# A nanobody against a Spirochaetota molybdopterin oxidoreductase

A glutamate on a β-strand marks this site, flanked by a charged helix and a leucine-rich loop. The target is a molybdopterin oxidoreductase from Spirochaetota, possibly just one domain of it.

Target: MNGGRQSEGRELVCIACPVGCRLRVFQEQGEIRVQGNQCEKGDTYGREELLAPRRVVTATVRLAGSALRRLPVKTHRPLPREHITALLTEASRLEVQAPVARGQVLLGDFLGTGVDLVATRTVPAYDR

Starting nanobody: QVQLVESGGRLVQTGGSLRLSCAASGDTSSIYGMGWFRQAPGKEREFVAAINSDGTIRYYADSVAGRFTISRDNAKNTVALQMNSLKPEDTAIYYCAARNSPRWNAPFDYWGQGTQVTVSS

Modelled complex:
């Protein structure tokens, strides 16, 4: 029995892993069901997309003390869509001092969501 | 338990520069962030700049970005605000603030008494 995976509802492409499963997400008798996922991450992704969309957000922030003037950054987990504008506004106000390590947290637990903004690459400081 | 004392406010001309300083004393080991706010007569207090505990992450209000630079010296428990290209709209009382939470949006817990900056045309 494909208990959570009826084809009624909305079709999505899962972005939780490289497989890119085509999902069908629907509501049956008050429960949300996901069909087409090949892993548990796809089930979770489908439910959250139906209830409240979330996105990994990418941006750049100002970088000081290096030849590179902008530092690429991303959220380490998907952020609720309603908070994306606020995150980008705060990122526009940041200036990060090199050196920077890949994965370094720049804004922690944004708006109490448990989502961090992190550096996506290591950048050395100027020679001294 | 933390006391903040600002200094360096004075009258300067438009286009001029000024450096404010803030010294923290008391239980400074728990301070995660420091910053500057300002209040012009008849206006609400507004955020200017903030800096994290080791000085590697800095925040600036849009109105001051590119003109002001925040820095800190943890050995002396001081934070400074270098203000360049000053404009009459920068006229305000500048307050030093500190917080003992690592959250980026936590309220500031401690406040100084303020230092007056006046920018004449």
């Amino acid at each position: 029995m494909n208990g959570g995976r009826q084809s009624e509802g909305r079709e999505l492409v899962c972005i939780a892993c490289p497989v890119g499963c085509r999902l069908r997400v629907f509501q049956e008798q008050g429960e949300i069901r996901v069909q087409g996922n090949q892993c548990e991450k796809g089930d979770t992704y489908g439910r959250e997309e139906l209830l409240a969309p979330r996105r990994v957000v990418t941006a750049t922030v100002r970088l000081a003390g290096s030849a590179l003037r902008r530092l690429p950054v991303k959220t380490h987990r998907p952020l609720p869509r309603e908070h994306i504008t606020a995150l980008l506004t705060e990122a526009s106000r940041l200036e990060v001092q090199a050196p920077v390590a890949r994965g370094q947290v720049l804004l922690g637990d944004f708006l109490g969501t448990g989502v961090d903004l992190v550096a996506t690459r290591t950048v050395p400081a100027y020679d001294r | 338990q933390v006391q903040l004392v600002e200094s360096g406010g004075r009258l300067v001309q438009t286009g001029g520069s000024l450096r404010l300083s803030c010294a923290a004393s008391g239980d400074t080991s728990s301070i995660y962030g420091m910053g500057w706010f300002r209040q012009a007569p008849g206006k609400e207090r507004e955020f200017v700049a903030a800096i994290n505990s080791d000085g590697t992450i800095r925040y600036y209000a849009d109105s001051v970005a590119g003109r002001f630079t925040i820095s800190r010296d943890n050995a002396k428990n001081t934070v400074a605000l270098q203000m360049n290209s000053l404009k009459p709209e920068d006229t305000a009382i500048y307050y030093c603030a500190a917080r003992n939470s690592p959250r980026w949006n936590a309220p500031f817990d401690y406040w100084g008494q303020g230092t007056q900056v006046t920018v004449s045309s």

All structures and outcomes here are computed predictions, not measurements. Numbering runs sequentially along each chain, without an antibody scheme. Every swap is in the binder, and each design is compared with the baseline, the best design so far.

Initially, the binder's Thr56, Arg58 and Tyr60 make backbone hydrogen bonds with the target's Gln97, Glu95 and Arg93, respectively.

## CDR2 and CDR3

Q: Does T56S/R58Y/W104V damage predicted binding?

A: It does, severely. In the baseline, Arg58 in CDR2 forms a salt bridge with target Glu95 and a hydrogen bond with Gln97, while Trp104 in CDR3 rests against target Glu90 and Leu107. Tyrosine lacks the charge and valine the broad ring. No reliable complex emerges, and no single swap can be blamed.

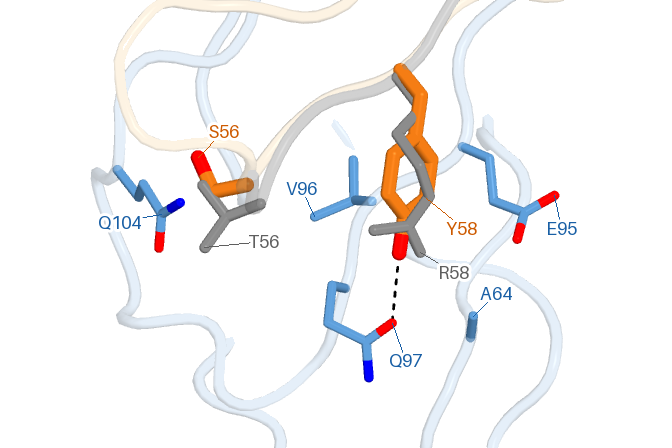
R58Y and T56S near target Glu95 and Gln97, with old side chains gray, new ones orange and target residues blue. In every panel, a dashed line is a polar contact in that particular model; the description keeps to bonds found in a majority of the models.

Q: With R58Y/Y59W/W104M, would the binder be expected to hold on more firmly?

A: No, far less firmly. Arg58 and Trp104 are again replaced, and a larger ring succeeds Tyr59, which lay against target Leu94 and Leu107. The binder's placement becomes too uncertain to read contacts from.

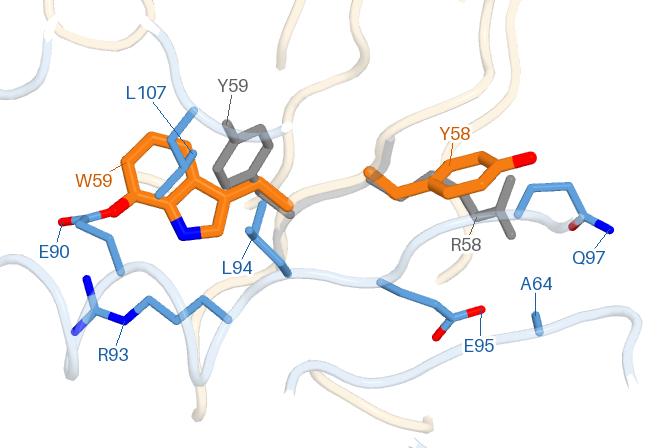
R58Y and Y59W with target Leu94, Glu95 and Leu107.

Q: Would the Y59K variant be predicted to bind less well than the baseline?

A: No, better. Lys59 gives up tyrosine's contact with target Leu107, but lies along Arg93 and Leu94 and forms a salt bridge with Glu90 on the helix. Lysine seems to suit this spot by offering a greasy stem and a charged tip. Y59K joins the baseline.

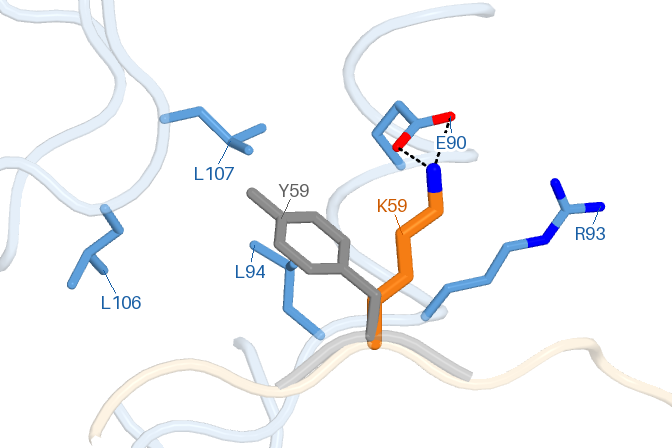
Y59K with target Glu90, Arg93 and Leu94.

Q: Which way does predicted affinity move with G55N/P102Y?

A: Downward. Binder position 55 only grazes target Gln97 as either residue, and position 102 has no lasting target contact before or after. The contacts do not explain the loss.

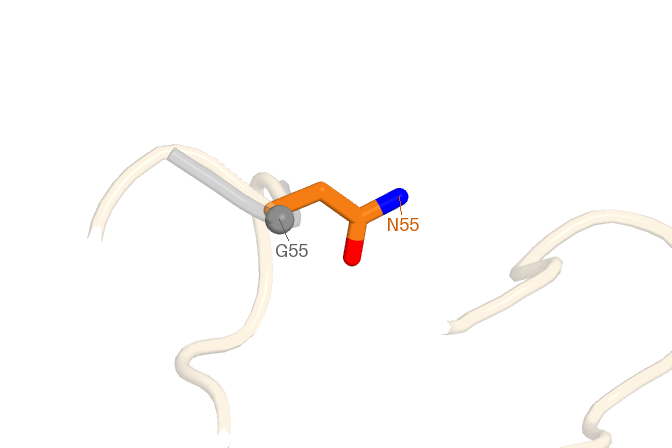
G55N, with no target residue close enough to draw.

## Along the target's strand

Q: Does T56S/R58Y/K59Y harm modelled binding?

A: It does, heavily. Serine could keep Thr56's backbone bond, but neither tyrosine can replace the salt bridges from Arg58 and Lys59 to target Glu95 and Glu90. Losing that charge pairing may be why no dependable complex forms.

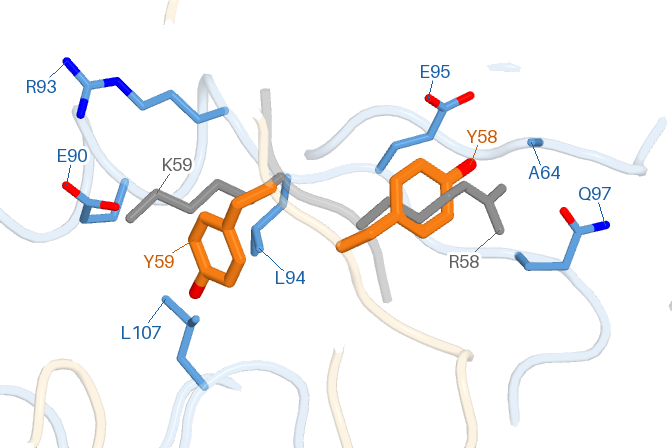
R58Y and K59Y with target Glu90 and Glu95.

Q: Would R58M give a firmer predicted hold?

A: No, a looser one. Met58 preserves the backbone bond and the packing with target Glu95, but loses the salt bridge and the hydrogen bond to Gln97. A flexible chain apparently fits here, while arginine's charged, hydrogen-bonding tip adds grip.

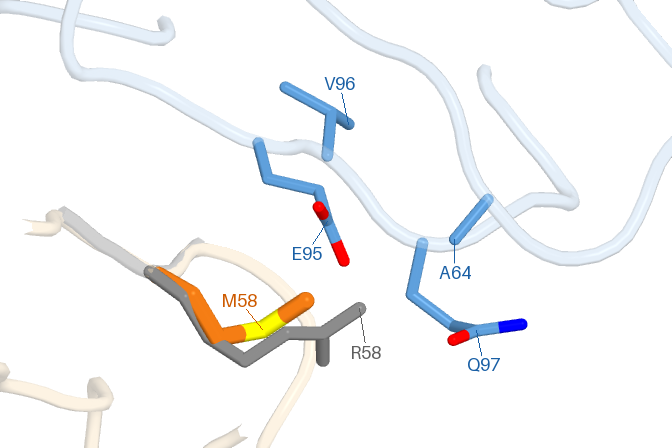
R58M with target Glu95 and Gln97.

Q: Is R58Y/W104P expected to bind less well?

A: Yes, much less well, and its position on the target is unresolved. Besides removing Arg58's polar tip, it trades Trp104, which touches target Leu107, for a small residue that constrains the backbone. Either could contribute.

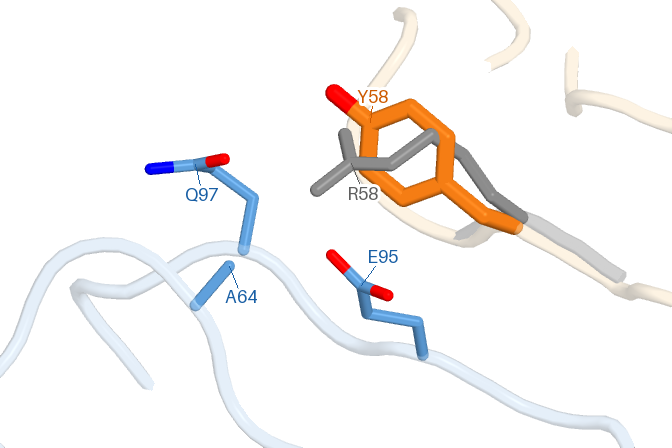
R58Y with target Ala64, Glu95 and Gln97.

Q: Where does predicted affinity go with G55N alone?

A: It stays about level, and the baseline stands. Asn55 skims target Gln97 just as glycine did. This suggests that the earlier G55N/P102Y loss involved P102Y, perhaps through the shape of CDR3.

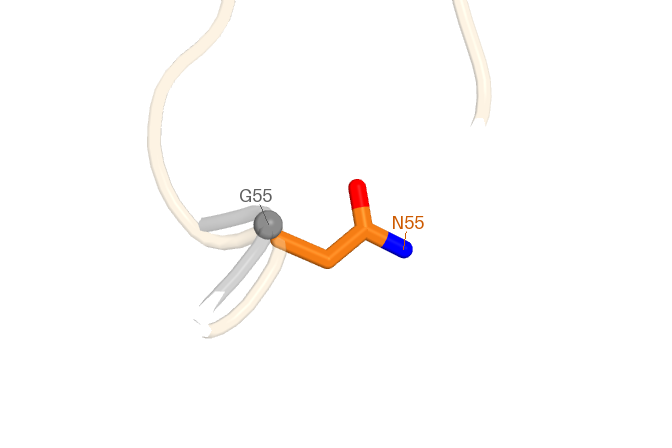
G55N, with no target residue within drawing range.

Q: Does G55R/I57K/N105V hurt computed binding?

A: It does, badly, leaving no trustworthy complex. In the baseline, Gly55 is at the fringe, Asn105 has no persistent target contact, and Ile57 leans on target Leu106. A charge beside that leucine is a plausible problem, but the swaps are not separated.

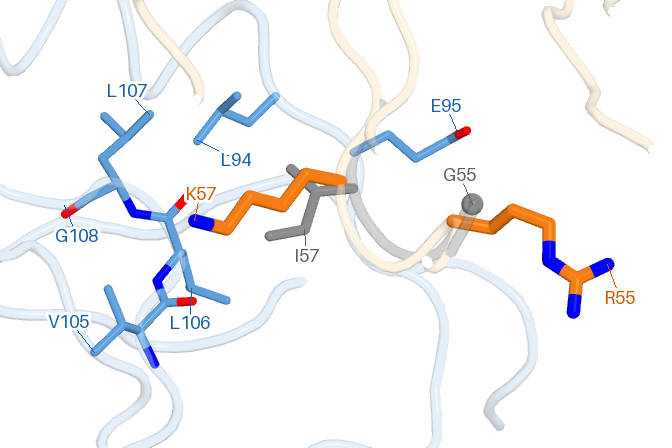
I57K and G55R laid onto the earlier design's pose, with target Val105, Leu106 and Leu107.

Q: With T56I/R58L, would the modelled grip be firmer?

A: No, far weaker, with no convincing placement. Two hydrocarbon side chains replace polar ones opposite target Gln97 and Glu95. Leucine cannot reproduce Arg58's side-chain bonds, though T56I may share the blame.

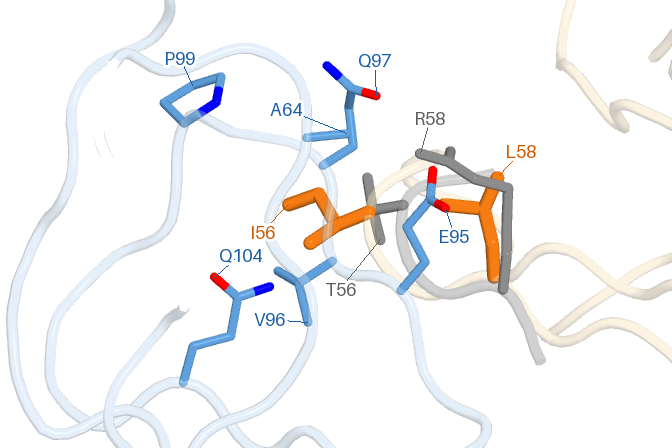
R58L and T56I with target Glu95, Val96 and Gln97.

Q: Would R58Y by itself be predicted to bind less well?

A: Yes, far less well. This swap alone is enough to lose a credible complex, so the earlier designs containing it say little about their other swaps. Methionine also lacked Arg58's bonds to target Glu95 and Gln97 yet stayed docked, so tyrosine's rigid ring may additionally fit poorly.

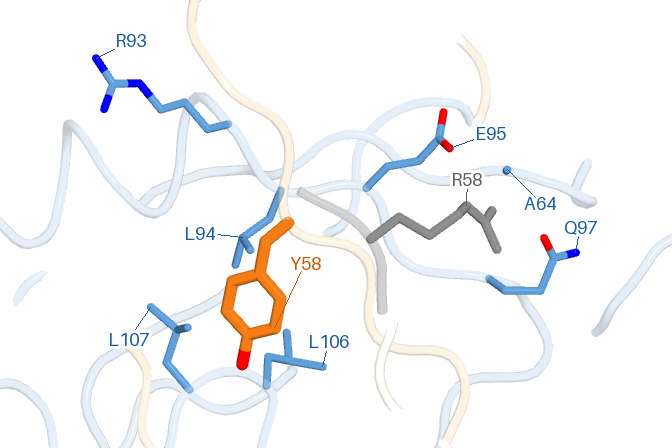
R58Y laid onto the earlier design's pose, with target Glu95 and Gln97.

## The target's loop and helix

Q: Which direction does predicted affinity take with G33A/I57V?

A: Upward. The smaller Val57 still sits against target Leu106, and CDR1 position 33 has no sustained target contact either way. The gains appear in CDR3: binder Arg103 now packs against target Asp109 and Gly112, and Trp104 hydrogen-bonds to Glu90. The loop may settle differently, though neither swap can be credited alone. Both enter the baseline.

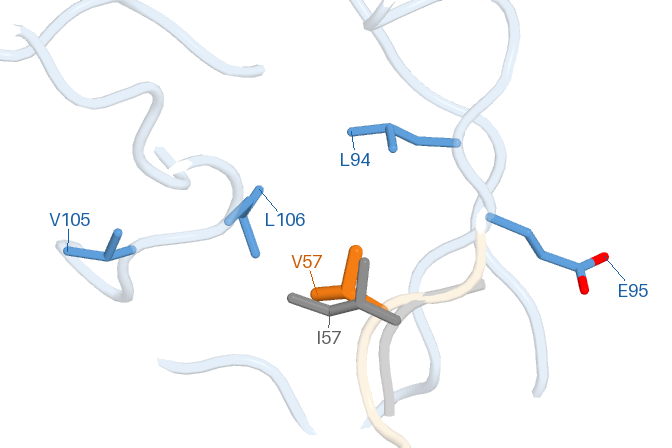
I57V with target Leu94, Val105 and Leu106.

Q: Does G55N/T56S/N105G damage predicted binding?

A: It doesn't; binding improves. Asn55 still brushes target Gln97, and Ser56 keeps the backbone bond to it. Gly105 gives up most of the packing Asn105 had acquired with target Leu111, while neighboring Trp104 gains a backbone hydrogen bond to that leucine. Glycine's flexibility might permit this, but the swaps come as a set, and all three are carried forward.

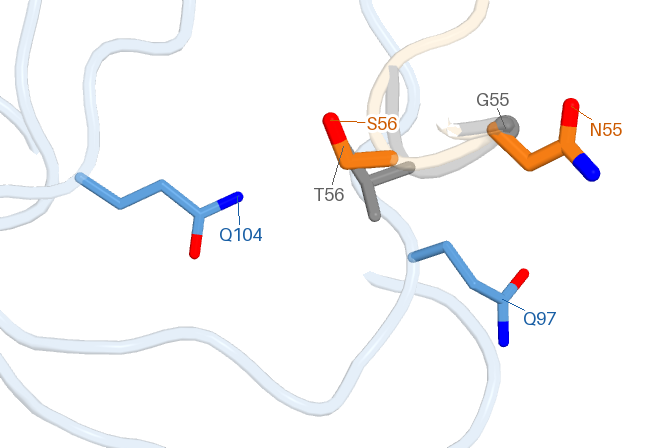
T56S and G55N with target Gln97 and Gln104.

Q: Would R58Y/K59R/P102L be expected to hold the target more firmly?

A: No, much less firmly, with no well-defined complex. It alters the binder's salt-bridge partners for target Glu95 and Glu90, along with Pro102, which just reaches Gly108. Given its earlier effect alone, R58Y could account for the result.

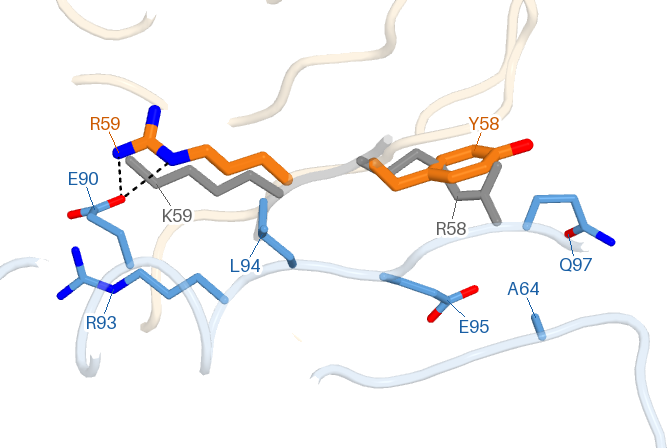
R58Y and K59R with target Glu90, Glu95 and Gln97.

Q: Is N55T/K59R predicted to bind less well than the baseline?

A: Yes, less well. Thr55 remains peripheral. Arg59 keeps contact with target Leu94, but loses lysine's Glu90 salt bridge and Arg93 packing. Binder Trp104 also loses its Glu90 hydrogen bond and Leu94 packing, and a new bond from Ser56 to target Gln104 does not compensate. Although K59R is not isolated, side-chain shape seems to matter here as well as charge.

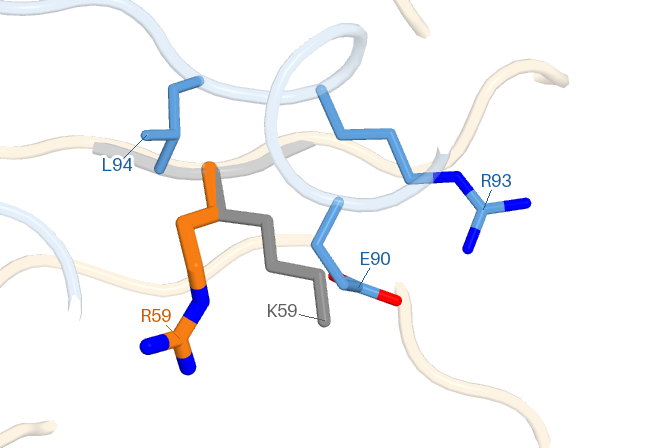
K59R with target Glu90, Arg93 and Leu94.

Q: Which way does modelled affinity move with K59D/W104R?

A: Sharply downward, and the docking becomes unreliable. Aspartate puts a negative charge where Lys59 paired with target Glu90. Arginine replaces a tryptophan nestled against target Leu94, Leu107 and Phe110. Charge repulsion and lost hydrophobic packing are both plausible causes.

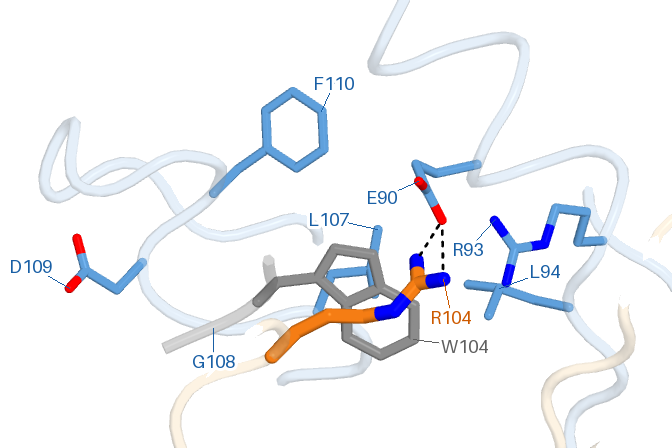
W104R with target Glu90, Leu94, Leu107 and Phe110.

## The whole interface

The best design carries G33A/G55N/T56S/I57V/Y59K/N105G. It is predicted to bind far better than the start, with a confidently modelled interface.

Final nanobody: QVQLVESGGRLVQTGGSLRLSCAASGDTSSIYAMGWFRQAPGKEREFVAAINSDNSVRKYADSVAGRFTISRDNAKNTVALQMNSLKPEDTAIYYCAARNSPRWGAPFDYWGQGTQVTVSS

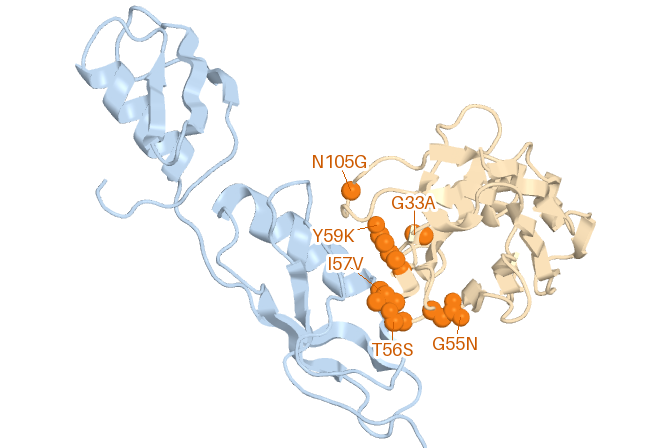
The final complex, with the target pale blue, the binder pale orange and side chains that differ from the start as orange spheres.

The predictions favor a binder whose positions 56, 58 and 60 pair backbone to backbone with target Gln97, Glu95 and Arg93. On that scaffold, the best-supported choices are Arg58, reaching target Glu95 and Gln97, and Lys59, reaching Glu90. Serine or threonine serves at 56, and a branched hydrophobic residue at 57 covers target Leu106. Framework Asp62 pairs with target Arg93.

In CDR3, the favored model has Arg103 in a salt bridge with target Asp109. Trp104 spreads its ring across target Leu94, Leu107 and Phe110, hydrogen-bonds to Glu90 and makes backbone bonds with Gly108 and Leu111, though it is never swapped alone. Ala33 and Gly105 arrive in designs where this loop gains contacts.

The predictions argue most clearly against losing Arg58, especially to tyrosine. More tentatively, since these swaps come in combinations, they disfavor lysine at 57, arginine or aspartate at 59, tyrosine at 102 and any of the tested replacements for Trp104.